Side-chain swaps in a minibinder against a DUF5655 protein

The target is a bacterial DUF5655 domain-containing protein.

Target sequence: MEFFATTALPASAQDLQRRLTIGELPRWCASIEKVLSDERTSGEIYCVWGTFQVRREDLCNGVRFSLPHCPNALQWTVTTGHQPEPRHTVIHATINRTEQDRDFIDSIRQFVDDWKTGLERHW

Starting binder sequence: NKEAEKYKKELEEALKDIKDELFIKSARRFLNVIIDWRQGKSKKSKEDYKKRAKAQMLMLEGGEVSEEQKSKVHNFFISVLDDN

Backbone model:
Amino acid sequence: MEFFATTALPASAQDLQRRLTIGELPRWCASIEKVLSDERTSGEIYCVWGTFQVRREDLCNGVRFSLPHCPNALQWTVTTGHQPEPRHTVIHATINRTEQDRDFIDSIRQFVDDWKTGLERHW
Amino acid sequence: NKEAEKYKKELEEALKDIKDELFIKSARRFLNVIIDWRQGKSKKSKEDYKKRAKAQMLMLEGGEVSEEQKSKVHNFFISVLDDN
């Protein structure tokens, strides 16, 4: 299952990589309530779904976050430079399910919308 | 505070045979969130927290916790949310 949001955020890939750290996640996404540790490329967070280890990777066009021990394999990217609108920032989240409860799906959509809102308000 | 201590004790009983540390940490933190709500520290509805409880159990589906163990903890959270 895939979830998308976009915003006309004038951010370079380098800006995304510099600012989207594990330690700042609650600033960028209200669904992430607390950072328990930040080791730069890994950490631990508390979000609306519980406590998870989080992994962070630089991409050529932005950043990937993943929950390596999440049974649903939640991961998301925040990226820019995509044609035809290279000045838009794209939030893209995936889970390893094809169907799920409506309230569960709504919670992931809210997570992605919280990323969009956080970027628009705090960038 | 006496109410909070009761709920925390009850949660620990529901968690006693669970080995999944992320599930345990998640449950303890969520109980604190519910306790804050009962004390008037949140404007979210009871239904909002019921939906969050369900989403948490479904996001953790397939972890080192049985469906029976998850149902027990889920039912505990619902009972706290519905408590007078």

Every structure and binding outcome here comes from computation, not experiment.

The first candidate carries Q56L in helix 3 of the binder, a swap predicted to impair binding. Leucine rests against target W49 as glutamine does, so the local contacts leave the loss unexplained. Nearby, binder K51 and K54 stop packing against target D103 and D101, respectively. The starting design stays the parent, the best design so far.

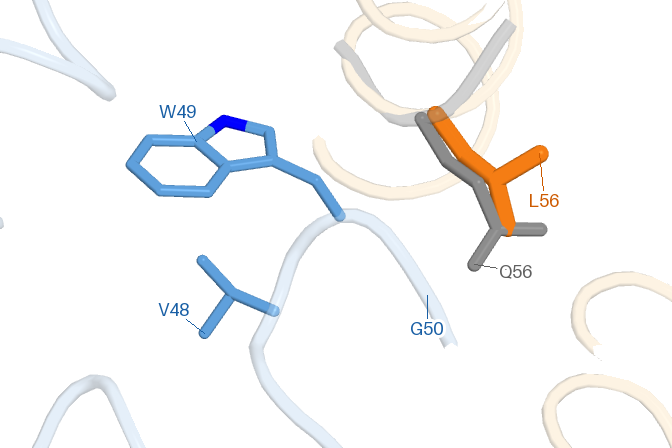
Q56L beside target V48, W49 and G50, with the old side chain in gray, the new one in orange and target residues in blue. Throughout, dashed lines are the polar contacts of just the one model drawn; only those that persist from model to model count as bonds in the text.

The loop swap G62M gives a predicted loss of affinity. Glycine only grazes target P71, whereas methionine lies against it. The added contact does not pay, perhaps because the loop needs glycine's backbone freedom, and G62 stays.

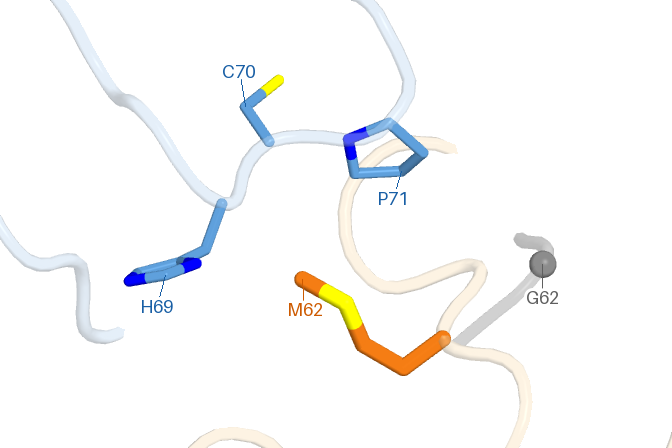
G62M near target H69, C70 and P71, with the old binder laid onto the new pose.

From what the model says, F30M in helix 2 together with M59Q in helix 3 likely diminishes binding greatly. The candidate cannot be placed reliably on the target, so its contacts are unknown. In the parent, F30 only brushes target Y46, while M59 sits among target W49, C70, N72, F104 and I108. Putting a polar amide into that largely hydrophobic pocket is the likelier cause, though the pair does not isolate it. Both swaps are dropped.

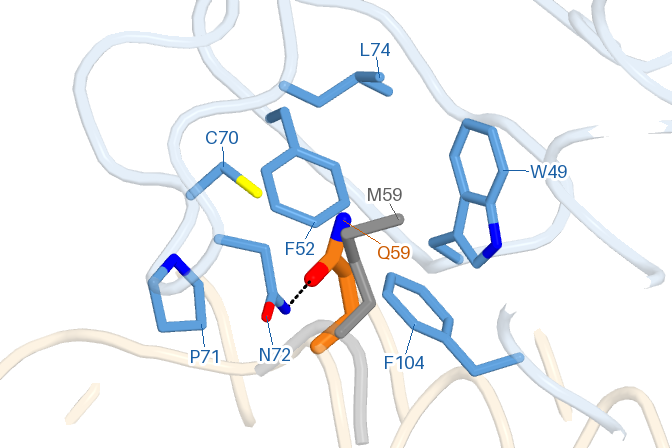
M59Q with target W49, C70, N72, F104 and their neighbours.

Following L58N and L60A in helix 3, predicted affinity decreases relative to the parent. N58 stays against target D101 and F104 and hydrogen-bonds to D101, but lacks the leucine's backbone hydrogen bond to target N72. A60 no longer reaches target F52 and just skims P71. Removing leucines from two aromatic surfaces plausibly costs more than the new polar contacts return. The parent is unchanged.

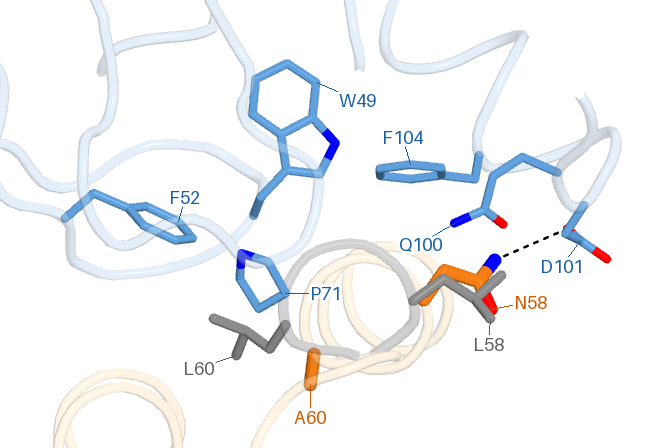
L58N and L60A among target F52, P71, D101 and F104.

In the G62W candidate, modelled recognition of the target is poorer than in the parent. Tryptophan covers target H69, C70 and P71 and hydrogen-bonds to the H69 backbone, where glycine makes almost no contact. As with methionine, more contact brings no benefit, which again suggests that the loop prefers a small, flexible residue. Glycine is retained.

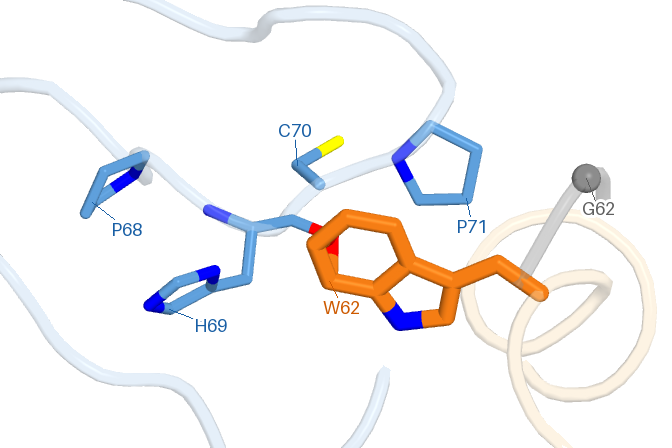
G62W alongside target P68, H69, C70 and P71.

A55V and M59R modify helix 3 together, and predicted affinity falls sharply. Valine fits against target W49, D103 and F104, where alanine makes only faint contact. Arginine hydrogen-bonds to target Q100 and keeps F104, but gives up methionine's contacts with W49, C70, N72 and I108. A charged side chain probably suits this pocket poorly, although valine may share the blame. Neither swap is kept.

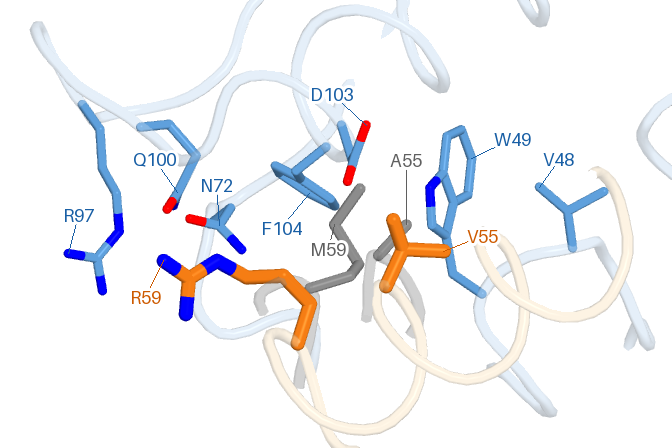
M59R and A55V with target W49, N72, Q100, D103 and F104.

Introduced alone, A55T improves predicted binding. Alanine is scarcely within reach of target W49, F104 and S107, while threonine settles against D103, F104 and S107. The slightly larger side chain appears to fill a gap, and its hydroxyl may suit the polar neighbours. Binder K54 loses its packing against target D101 and D103, yet this candidate becomes the parent.

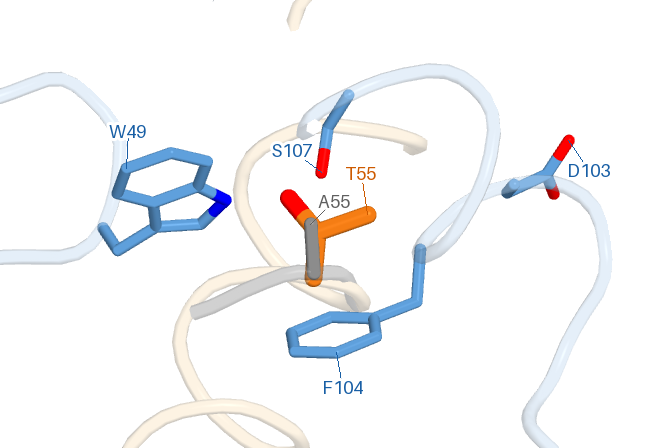
A55T beside target W49, D103, F104 and S107.

On that background, L60W yields a large predicted gain in affinity. Tryptophan keeps leucine's contact with target F52 and adds a hydrogen bond to the backbone of target W49. An indole offers both a broad aromatic face and an NH donor, which probably explains the fit. Next door, binder E61 gains hydrogen bonds to target R97 and Q100. The parent now carries A55T and L60W.

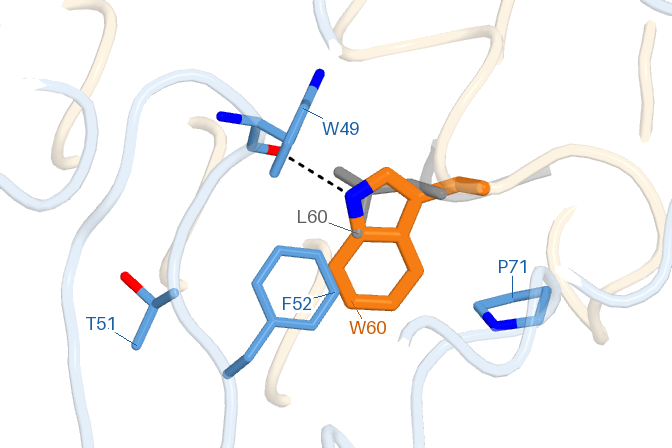
L60W with target W49, T51, F52 and P71.

According to the model, T55N with W60Y likely weakens binding severely. Asparagine hydrogen-bonds to the backbone of target F104 but leaves D103 and S107. Tyrosine still meets target F52, but bonds to the backbone of T51 instead of W49. Binder L58 and M59 also lose their backbone hydrogen bonds to target N72, suggesting that helix 3 sits differently. The two effects cannot be separated, and the parent stands.

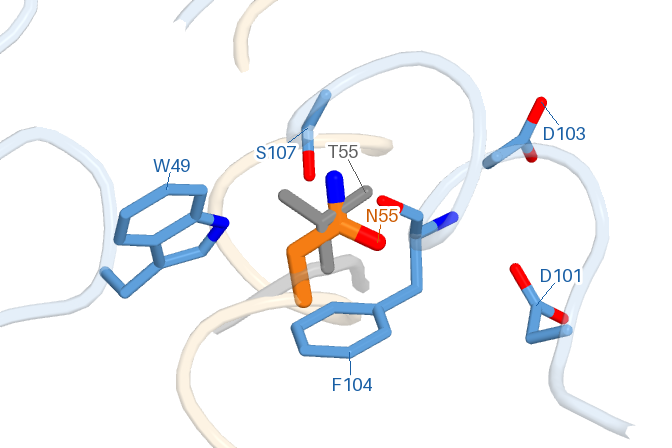
T55N near target W49, D103, F104 and S107.

Computed affinity after F30M and V33D, both in helix 2, is lower than the parent's. Position 30 remains marginal to target Y46 with either side chain. Binder D33 keeps valine's contact with Y46 and adds a hydrogen bond, but brings a negative charge close to target E33. That repulsion may contribute, as may the loss of the bond from binder W60 to target W49. The pair is discarded.

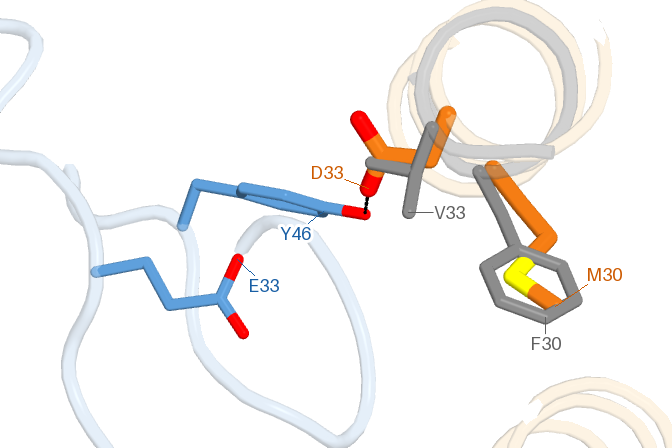
V33D and F30M beside target E33 and Y46.

With R29E in helix 2 and E61K in the loop, predicted recognition improves over the parent. R29 holds a positive charge near target K34, and glutamate turns that into a salt bridge while staying against Y46. K61 looks less favorable: it gives up glutamate's hydrogen bonds to target R97 and Q100 and lies along R97 despite their like charges. The charge match at 29 is the easier explanation, but neither swap is tested alone. Both join the parent.

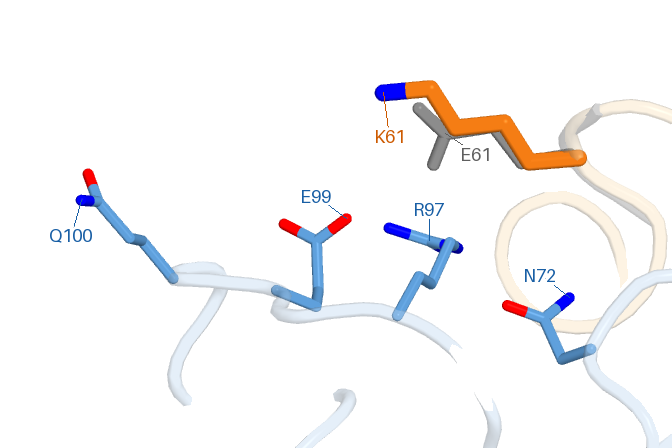
E61K near target N72, R97, E99 and Q100.

The binder is next modified through T55A and W60F, and its expected affinity falls steeply. Alanine surrenders threonine's close fit against target D103, F104 and S107. Phenylalanine still contacts target F52 and P71 but has no side-chain donor for the W49 backbone. Both losses probably matter, and a new salt bridge from binder K61 to target E99 does not rescue the candidate. T55 and W60 stay.

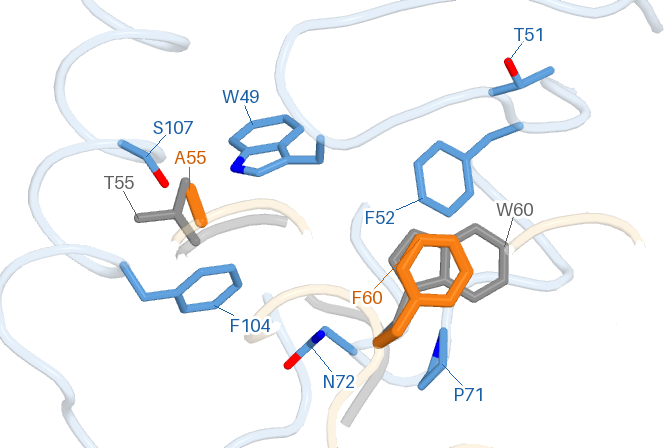
W60F and T55A among target W49, F52, P71, F104 and S107.

When introduced into the parent, L58P is predicted to impair binding badly. Proline keeps target F104 but trades D101 for Q100 and loses the backbone hydrogen bond to R97. Binder M59 also loses its bond to target N72. Proline lacks a backbone NH and may distort this end of helix 3, and the swap is rejected.

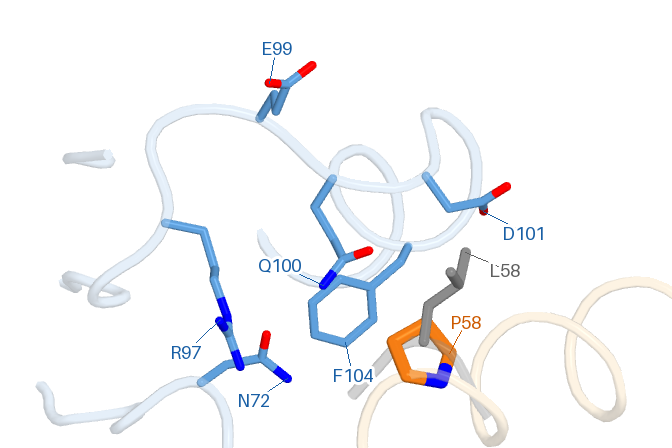
L58P with target N72, R97, Q100, D101 and F104.

The candidate with E29L and L58F shows a large predicted loss of affinity. L29 still touches target Y46 but cannot form the salt bridge with K34. F58 spreads across target Q100, D101 and F104 and, like proline, loses the backbone bond to R97. The missing charge, the extra bulk or both could be responsible. Neither swap goes forward.

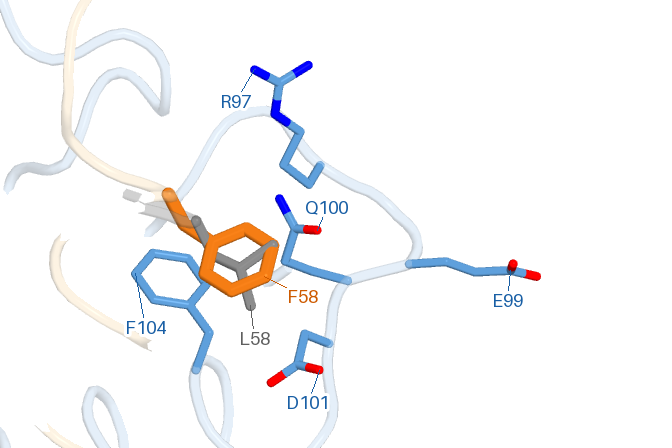
L58F beside target R97, Q100, D101 and F104.

The model indicates that V33L likely diminishes binding by a wide margin. Leucine rests on target Y46 just as valine does, and elsewhere binder M59 stops packing against target N72. These small differences do not account for so large a loss. Valine remains.

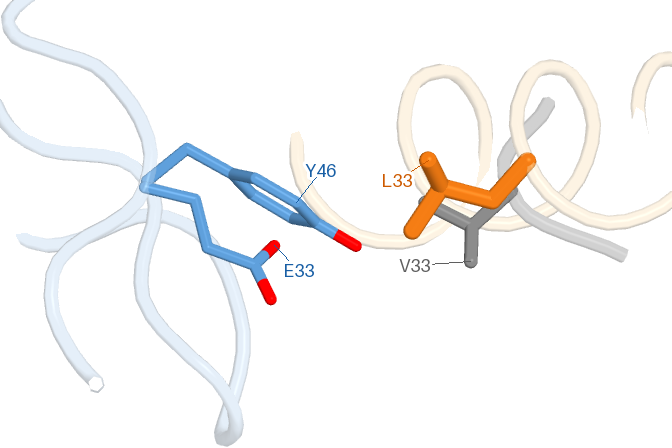
V33L next to target E33 and Y46.

Following K61H, predicted affinity drops far below the parent's. Lysine lies along target R97, whereas histidine only grazes R97 and P71. Binder L58 also loses its backbone bond to R97, and binder L22 and K54 lose target Q53 and D101, respectively. Lysine's long, flexible chain may help hold the loop in place, and it is kept.

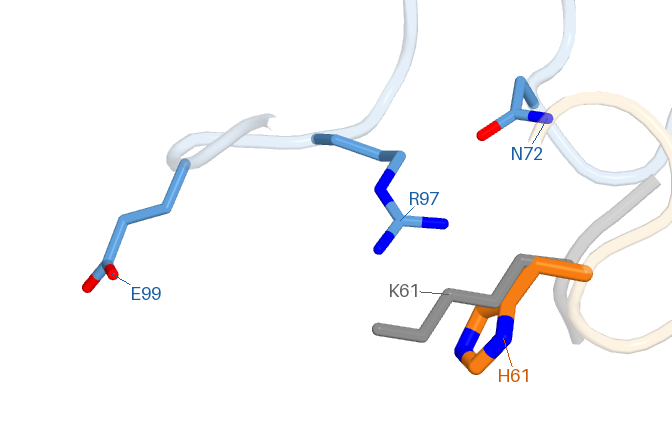
K61H near target N72, R97 and E99.

The best design overall carries R29E, A55T, L60W and E61K. It is predicted to bind far better than the starting design, and its interface is modelled with confidence.

Final binder sequence: NKEAEKYKKELEEALKDIKDELFIKSAREFLNVIIDWRQGKSKKSKEDYKKRAKTQMLMWKGGEVSEEQKSKVHNFFISVLDDN

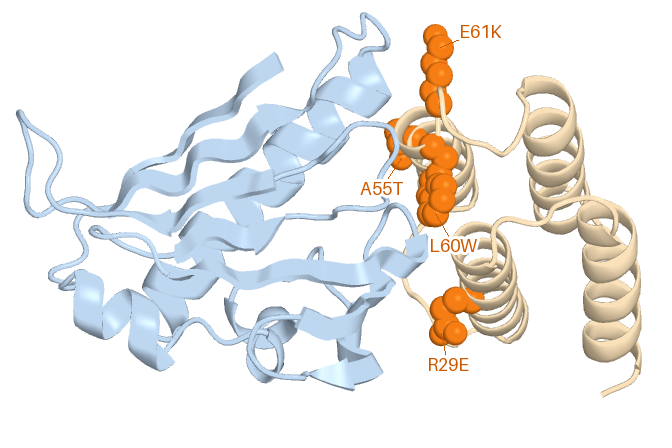
The whole final complex, with the target in pale blue, the binder in pale orange and the side chains changed by R29E, A55T, L60W and E61K as orange spheres.

The predictions favor a binder whose helix 3 presents a hydrophobic face to target W49, F52 and F104. The clearest preferences, each shown by a single swap, are tryptophan at 60, combining aromatic contact with a hydrogen bond to the W49 backbone, and threonine at 55, filling the space by target D103, F104 and S107. Methionine at 59 occupies the pocket, and leucine at 58 rests on F104 with its backbone bonded to target N72 and R97. Glutamine is preferred over leucine at 56.

Around that core, the favored design pairs binder E29 with target K34 and keeps lysine at 61, although their gain is seen only jointly. It also holds valine at 33 against target Y46. Salt bridges run from binder K25 to target E44, binder R52 to target E33, and binder K54 to target D101 and D103, none of them tested by a swap.

The predictions argue against proline at 58, leucine at 33, histidine at 61 and bulky replacements for G62. On the weaker evidence of paired swaps, they also disfavor polar or charged residues at 59, smaller side chains at 60, asparagine or phenylalanine at 58, and an acid at binder position 33 next to target E33.